The target was UPF0301 protein Sare_0923 from Salinispora.

Target sequence: MQGEWRAIDGKATESMAGRLLVAAPTLKDPNFDRTVVLLVAHEPGGALGVVLNRATEIPVADVLGDWGELARHPAVIFEGGPVQPDSAICLARMRHPLRRMKSFQQISGAIGTLDLSVDPAQLQDAISGIRVFAGYSGWEPGQLEQEIEGGSWFVLDALPGDAFMDRPDDLWPMVLRRQGGLMAAVAHFPADVALN

Starting nanobody, numbered sequentially along the chain: EVQLVESGGRLVRTGGSLRLSCAASGFTGIPFVSGWFRQAPGKEREVVAAISSSGRFTWHADFVKGRFTISRDNAKNTVYLQMNSLKPEDTAVYYCAAIAPGPSVRITLYWGQGTQVTVSS

Co-folded model of the target and the binder:
């Protein structure tokens, strides 16, 4: 029964933008262990993503003022990855997926990146929520594909709410569990034995 | 050709013990995740236990916890299910399963053919 365990066919020539990279339990890189990454871009020149489930305690309002009113709970900055940690990527969910805005770059469906230089007061009708990420995760050409083939990442379908999960520590096991079967069992593996 | 071959299923009495083996061949390495499922007559296939490629991470379903133990020997590329304190409700076909790379970097689920375990009253 092949299809029960597959969320996404990870063909090397097909873009995986908008999908999730879910860290395998054996991945030991401290930047990525037990993470869920949303792929923002995946092209022959490389890939870019943001870690969805590493919240900080820094309120969005303290850094970006009125943008905090659009931030979904918890309304804090998230760590998106080790590259350019002083820069920000803002994910947003459009209220109406077919609506287009200059400040919004679609990733998949209603989810995309949002330009933080615009006035947030004008966006409440268009945007149902945001999440702000400090830094990002990057892969050189061919690197992501090698890591997937080597078993570091499970490539799985995203749901629109994944990027805005209100309990970030629950995201990793939730995504695995909703797959069922053997993949759901992976969600019950203990944390790294060195940490236990 | 990638194969998972189960062995060790047989008739045992209630309270008895049995070890199932699953030999993996044709894989380019150790499967990323391996596990055991079972299917009793008229029921859906259900996951029994799972183990990581390293053998360090394991999980067991509540209905077998404390009685069954999954393990592996990576030198032989073989996964085991030690089954103790067997009950008639453990009667089922037991299937080995594994997650590993398939063609075109796809993560693929592979199944064995199954081995019958029958626990008599």
């Amino acid at each position: 029964m092949q299809g029960e365990w597959r969320a996404i066919d990870g063909k090397a020539t097909e873009s995986m933008a908008g999908r999730l990279l879910v860290a395998a339990p054996t991945l030991k890189d401290p930047n990525f262990d037990r993470t869920v990454v949303l792929l923002v871009a995946h092209e022959p020149g490389g890939a870019l993503g943001v870690v969805l489930n590493r919240a900080t305690e820094i309120p969005v309002a303290d850094v970006l003022g009125d943008w905090g009113e659009l931030a979904r709970h918890p309304a804090v900055i998230f760590e998106g990855g080790p590259v350019q940690p002083d820069s920000a990527i803002c994910l947003a969910r459009m209220r109406h997926p077919l609506r287009r805005m200059k400040s919004f770059q679609q990733i998949s469906g209603a989810i995309g990146t949002l330009d933080l230089s615009v006035d947030p007061a004008q966006l409440q009708d268009a945007i149902s929520g945001i999440r702000v990420f400090a830094g990002y995760s990057g892969w050189e050409p061919g690197q992501l594909e090698q890591e997937i083939e080597g078993g570091s990442w499970f490539v799985l379908d995203a749901l629109p709410g994944d990027a805005f999960m209100d309990r970030p520590d629950d995201l990793w096991p939730m995504v695995l569990r909703r797959q069922g079967g053997l993949m759901a069992a992976v969600a019950h593996f203990p944390a790294d034995v060195a940490l236990n | 050709e990638v194969q998972l071959v189960e062995s060790g299923g047989r008739l045992v009495r209630t309270g008895g013990s049995l070890r199932l083996s699953c030999a993996a061949s044709g894989f380019t390495g150790i499967p990323f995740v391996s596990g055991w499922f079972r299917q009793a007559p008229g029921k859906e296939r259900e996951v029994v236990a799972a183990i990581s490629s390293s053998g360090r991470f394991t999980w067991h379903a509540d209905f077998v916890k404390g009685r069954f133990t999954i393990s592996r020997d990576n030198a032989k590329n073989t996964v085991y299910l030690q089954m103790n304190s067997l009950k008639p409700e453990d009667t089922a076909v037991y299937y080995c399963a594994a997650i590993a790379p398939g063609p075109s970097v796809r993560i693929t689920l592979y199944w064995g053919q199954g081995t019958q375990v029958t626990v008599s009253s």

All structures here were computed, so every binding effect is a prediction rather than a measurement.

The first mutant was Trp59Asn, in the binder's CDR2, where the tryptophan lay against the target's Ala185, His188 and Phe189. The predicted outcome was a large loss of affinity relative to the start. No reliable binding pose emerged, probably because a small, polar asparagine could not replace the broad ring covering that patch.

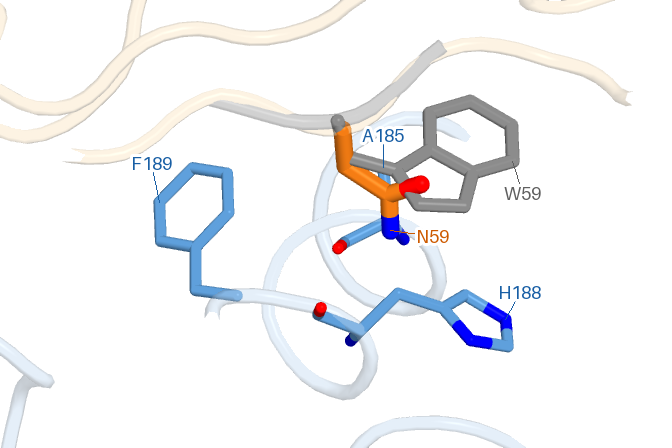
Trp59Asn overlaid on the earlier design's pose, with the old side chain in gray, the new one in orange and target residues Ala185, His188 and Phe189 in blue. Only one of the repeated predictions is pictured each time, with dashes for its possible hydrogen bonds; the text goes by what most predictions agree on, which may be fewer bonds.

Ile99Trp changed a CDR3 residue that touched the target's helical Leu182 and Met183. My guess from the modelling was that it weakened binding severely. This mutant could not be placed with confidence either, suggesting that tryptophan was too bulky for the spot.

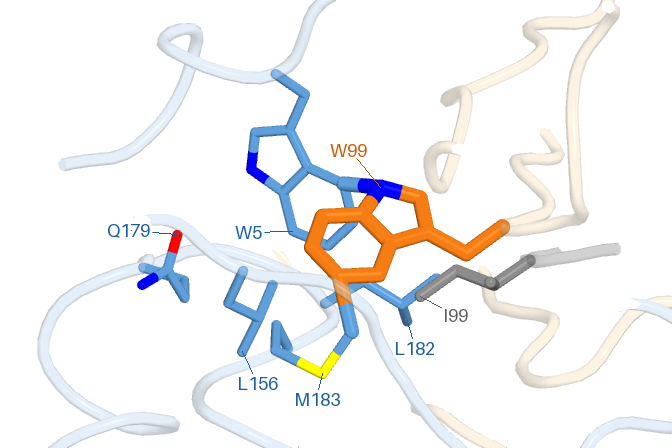
Ile99Trp among target residues Trp5, Leu156, Gln179, Leu182 and Met183.

Val33Met and Thr108Tyr came together. Val33, in CDR1, rested on the target's Leu182 and Val186, while Thr108, in CDR3, had no steady partner. When both went into the binder, predicted affinity fell sharply, and the start remained the best design so far. There was no dependable pose to inspect. Methionine may have crowded a snug site, but either change could have been responsible.

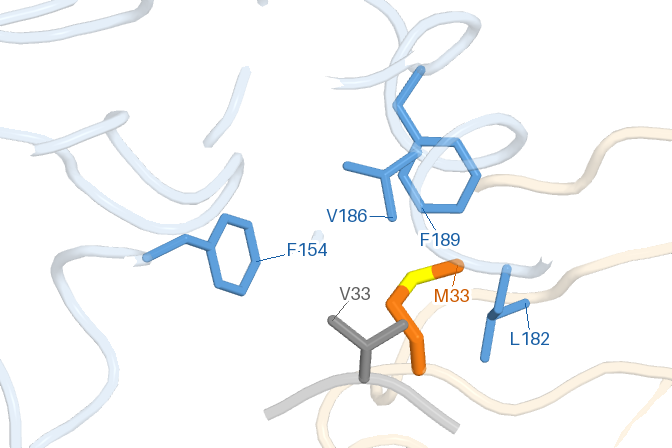
Val33Met with target residues Phe154, Leu182, Val186 and Phe189.

The next mutant paired Phe57Leu in CDR2 with Ile107Ser in CDR3. Phe57 sat against the target's Phe189 and Pro190, and Ile107 made no lasting contact. With these changes, predicted affinity rose, and both were carried forward.

Leu57 kept the old partners and added the target's Pro25 and Val193. Ser107 met the target's Phe154 and hydrogen-bonded to the backbone of neighboring Val155. The binder's Ile99 also reached Phe154, and its Leu109 reached the target's Leu182. A small polar residue plausibly let CDR3 settle against the target strand, though neither change was tested alone.

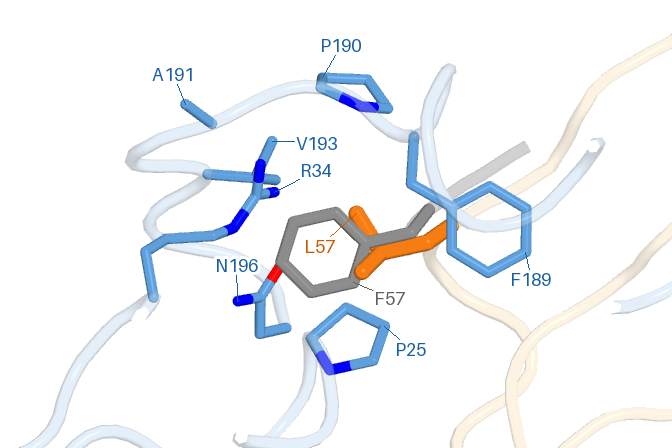
Phe57Leu with target residues including Pro25, Phe189, Pro190 and Val193.

Ser52Asn altered a CDR2 serine that only grazed the target's Thr26 and Phe189. Honestly, in the predictions it looked like a wash against the best design so far, and it was not kept. Asparagine leaned on Phe189 and the binder's Thr28 gained a hydrogen bond to the target's Glu149, but Leu57 let go of target Pro25. Those shifts may have cancelled out.

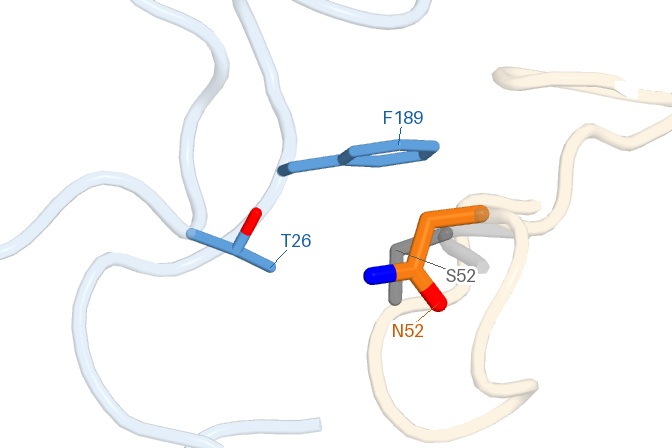
Ser52Asn beside target residues Thr26 and Phe189.

Ile99Phe returned to the CDR3 isoleucine, which now touched the target's Phe154, Leu182 and Met183. Once this change was made, the modelled interaction was undermined, so isoleucine stayed. The ring kept Phe154 and Met183 but traded Leu182 for the target's Leu156. Together with the tryptophan result, this suggested a site shaped for a compact aliphatic group.

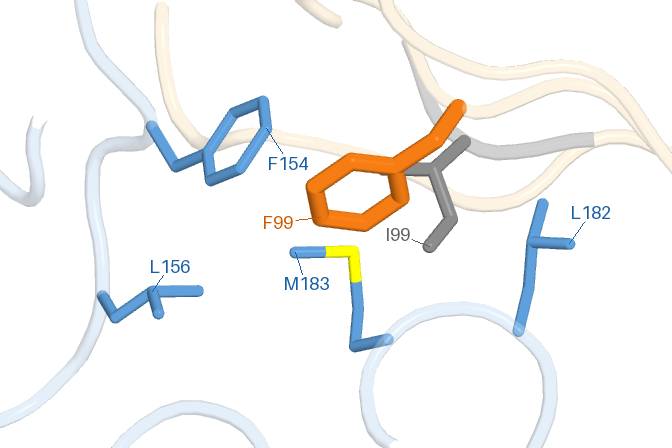
Ile99Phe with target residues Phe154, Leu156, Leu182 and Met183.

Ser52Val was combined with Arg106Gln in CDR3. The serine brushed the target's Thr26 and Phe189, and the arginine lay against the target's Arg19 despite their shared positive charge. The prediction was essentially no change in affinity, and neither change was retained.

Val52 made fuller contact with Thr26 and Phe189, while Gln106 hydrogen-bonded to Arg19 and touched the target's Leu156. Swapping repulsion for a hydrogen bond would ordinarily help, so the contacts did not explain the flat result.

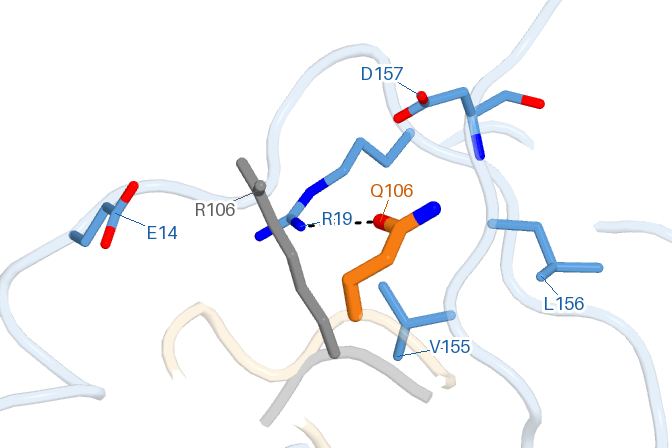
Arg106Gln with target residues Glu14, Arg19, Val155, Leu156 and Asp157.

Val105Leu lengthened a CDR3 side chain whose only partner was the target's Met16. Going by the models, my guess was that it strengthened binding greatly, and it joined the best design so far.

Leucine kept Met16 and reached the target's Lys11 and Ala12, along with the helical Glu145, Ile148 and Glu149. Elsewhere, the binder's Pro101, Ser52 and Arg56 settled onto the target's Ile148, Phe189 and Val193, respectively. The extra carbon probably bridged a gap that valine left open. Even charged residues such as lysine and glutamate have hydrocarbon stems that a leucine can rest on.

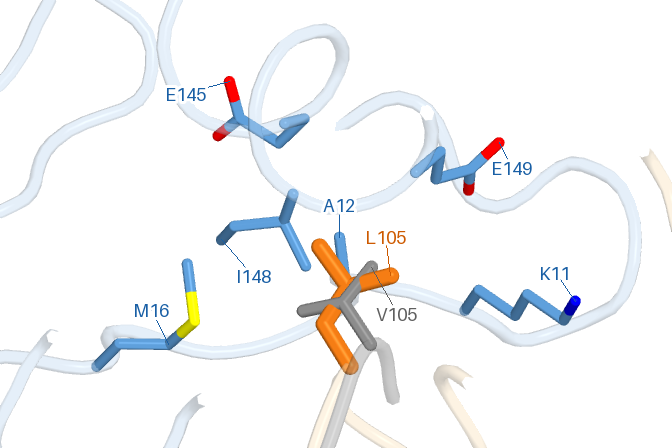
Val105Leu with target residues Lys11, Ala12, Met16, Glu145, Ile148 and Glu149.

Ser107Arg replaced the CDR3 serine that touched the target's Phe154 and bonded to the backbone of Val155 through both its own backbone and its hydroxyl. When arginine went in, computed affinity dropped steeply, and the change was discarded.

Arg107 instead touched the target's Leu156 and Met183 and hydrogen-bonded to its Gln179. The binder's Phe32 picked up target Glu149, but several CDR2 contacts disappeared. The long side chain likely pried the loop off the strand, with effects across the interface.

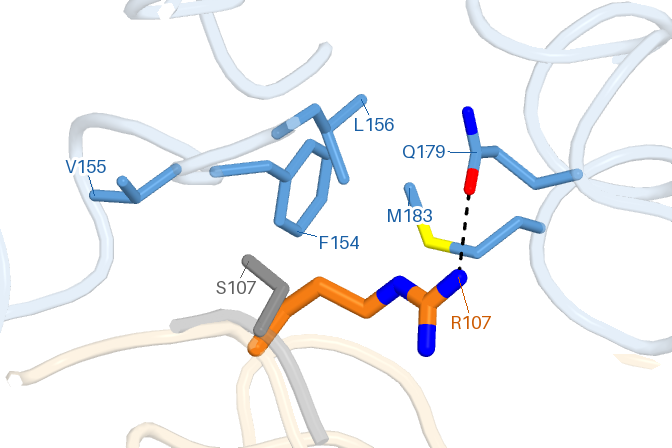
Ser107Arg with target residues Phe154, Val155, Leu156, Gln179 and Met183.

Ser52Gln revisited the CDR2 serine, by now resting on the target's Phe189. With glutamine there, predicted affinity fell, so serine stayed. Gln52 touched the target's Thr26 as well as Phe189, and binder Phe32 gained target Glu149, while binder Pro101 lost target Ile148. Since asparagine and valine had been tolerated in earlier designs, glutamine's greater length may have nudged the binder out of position.

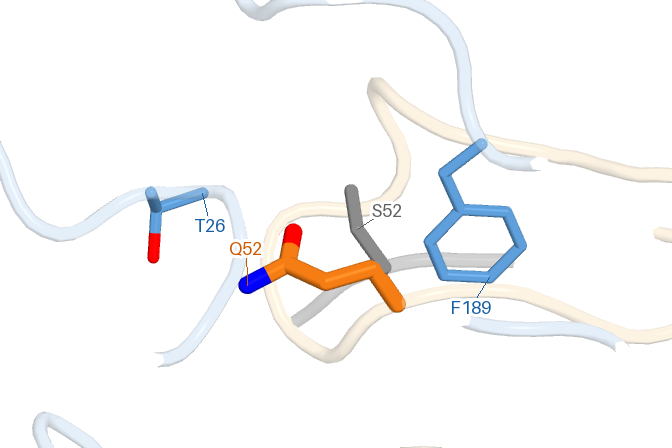
Ser52Gln beside target residues Thr26 and Phe189.

Phe32Ile swapped out a CDR1 ring that contacted the target's Ile148, Gly151 and Phe154. Honestly, this mutant looked like an improvement in predicted binding, and it became the best design so far. Isoleucine held Gly151 and Phe154 and exchanged Ile148 for the target's Ala24, although binder residues Ser52 and Leu57 slipped off target Phe189 and Pro190, respectively. A smaller, branched shape may have fitted better, but the contacts alone did not account for the gain.

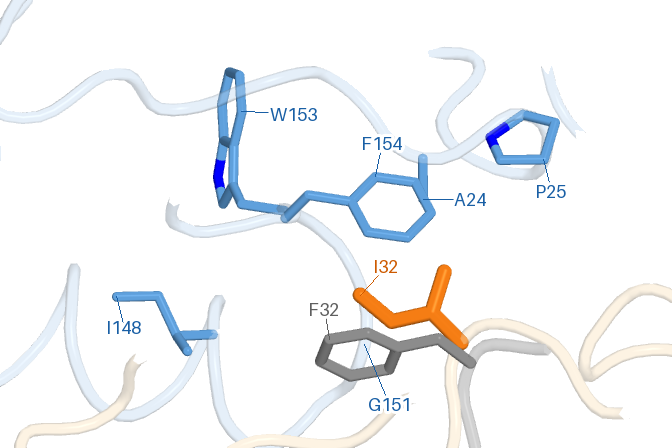
Phe32Ile with target residues including Ala24, Ile148, Gly151 and Phe154.

Gly35Leu added a side chain where CDR1 only skimmed the target's Leu182. Once it was in place, the predicted interaction was badly undermined, and glycine was kept. Leu35 did reach Leu182, and the binder's Val47 and Leu57 found new contacts. However, binder Val33 lost target Phe154, binder Phe37 lost target Gly181, and binder Thr58 lost its backbone hydrogen bond to target Asn196. Glycine had probably been leaving room for the target helix.

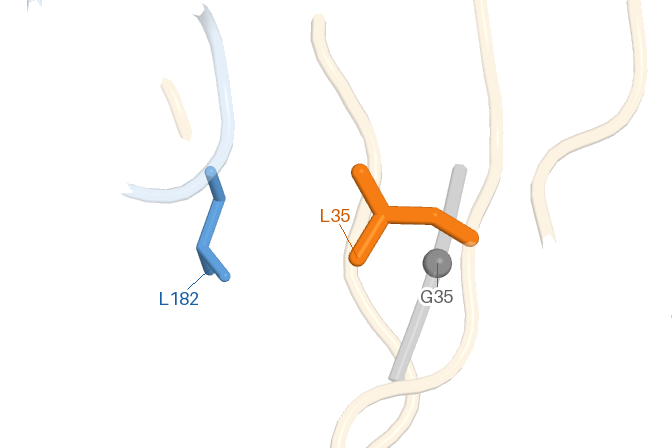
Gly35Leu next to target residue Leu182.

Leu57Ser put a small polar residue where the CDR2 leucine touched the target's Pro25, Phe189 and Val193. The predicted result was about the same affinity, and leucine remained. Serine kept Phe189 and hydrogen-bonded to the target's Asn196 and the backbone of its Leu195. In the binder, Ser54 gained a hydrogen bond to Asn196, while Arg56 and Thr58 lost theirs, and Arg56 came near the target's like-charged Lys28. Gains and losses apparently balanced.

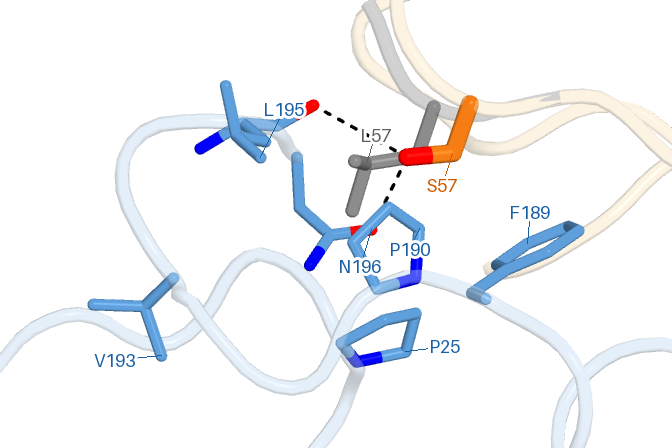
Leu57Ser with target residues including Pro25, Phe189, Val193, Leu195 and Asn196.

Ser53Gly removed a CDR2 side chain that scarcely reached the target's Thr26. My reading of the prediction was that binding stayed about the same, and the change was not adopted. Glycine made no consistent contact, so the serine had probably contributed little.

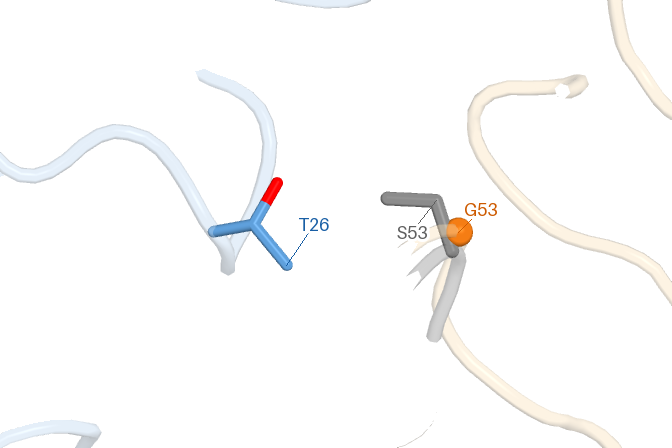
Ser53Gly near target residue Thr26.

Another CDR2 mutant combined Ser54Asp with Leu57Ser. Ser54 lightly brushed the target's Thr26, and Leu57 lay on the target's Pro25, Phe189 and Val193. When the pair went into the binder, predicted affinity held, and neither was carried forward. Asp54 rested against Thr26, and Ser57 kept only Phe189, again suggesting that leucine's other contacts were dispensable.

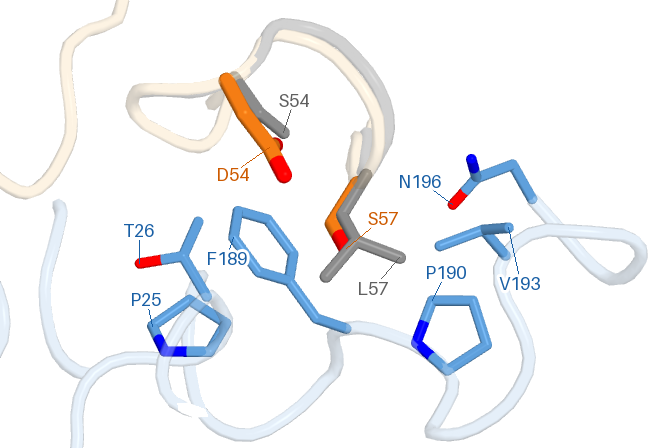
Leu57Ser and Ser54Asp with target residues including Pro25, Thr26, Phe189 and Val193.

The best design overall carried Phe32Ile, Phe57Leu, Val105Leu and Ile107Ser. It had a confidently modelled interface and was predicted to bind far better than the start.

Final sequence: EVQLVESGGRLVRTGGSLRLSCAASGFTGIPIVSGWFRQAPGKEREVVAAISSSGRLTWHADFVKGRFTISRDNAKNTVYLQMNSLKPEDTAVYYCAAIAPGPSLRSTLYWGQGTQVTVSS

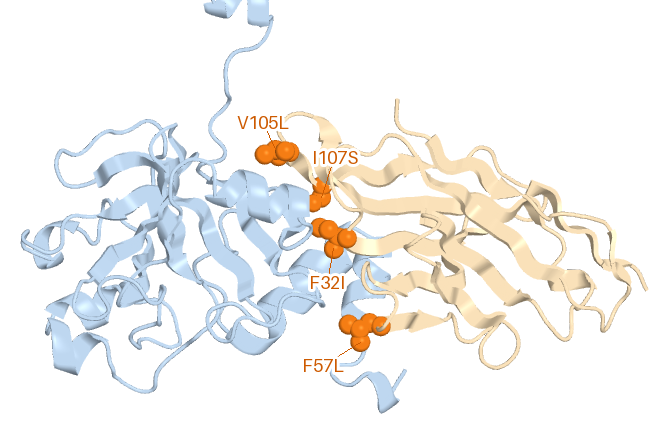
The final complex, with the target in pale blue, the binder in pale orange and the side chains that differ from the start as orange spheres.

For this target, the predictions favored well-fitted hydrophobic cover over its stretch from Leu182 to Phe189. On the binder, that meant a broad tryptophan at 59 and a compact isoleucine at 99, supported by Val33 and Phe37, with glycine leaving space at 35. They also favored isoleucine at 32 against the target's Phe154, leucine at 105 spanning the target's Met16 and Ile148, and a small serine at 107 bonding to the backbone of target Val155.

Binder positions 53, 54, 57 and 106 appeared more forgiving. The changes the predictions argued against were asparagine at 59, aromatic rings at 99, leucine at 35, arginine at 107, glutamine at 52, and the pairing of Met33 with Tyr108. Added bulk paid off at 105, but elsewhere it usually cost predicted affinity, even when it made new contacts.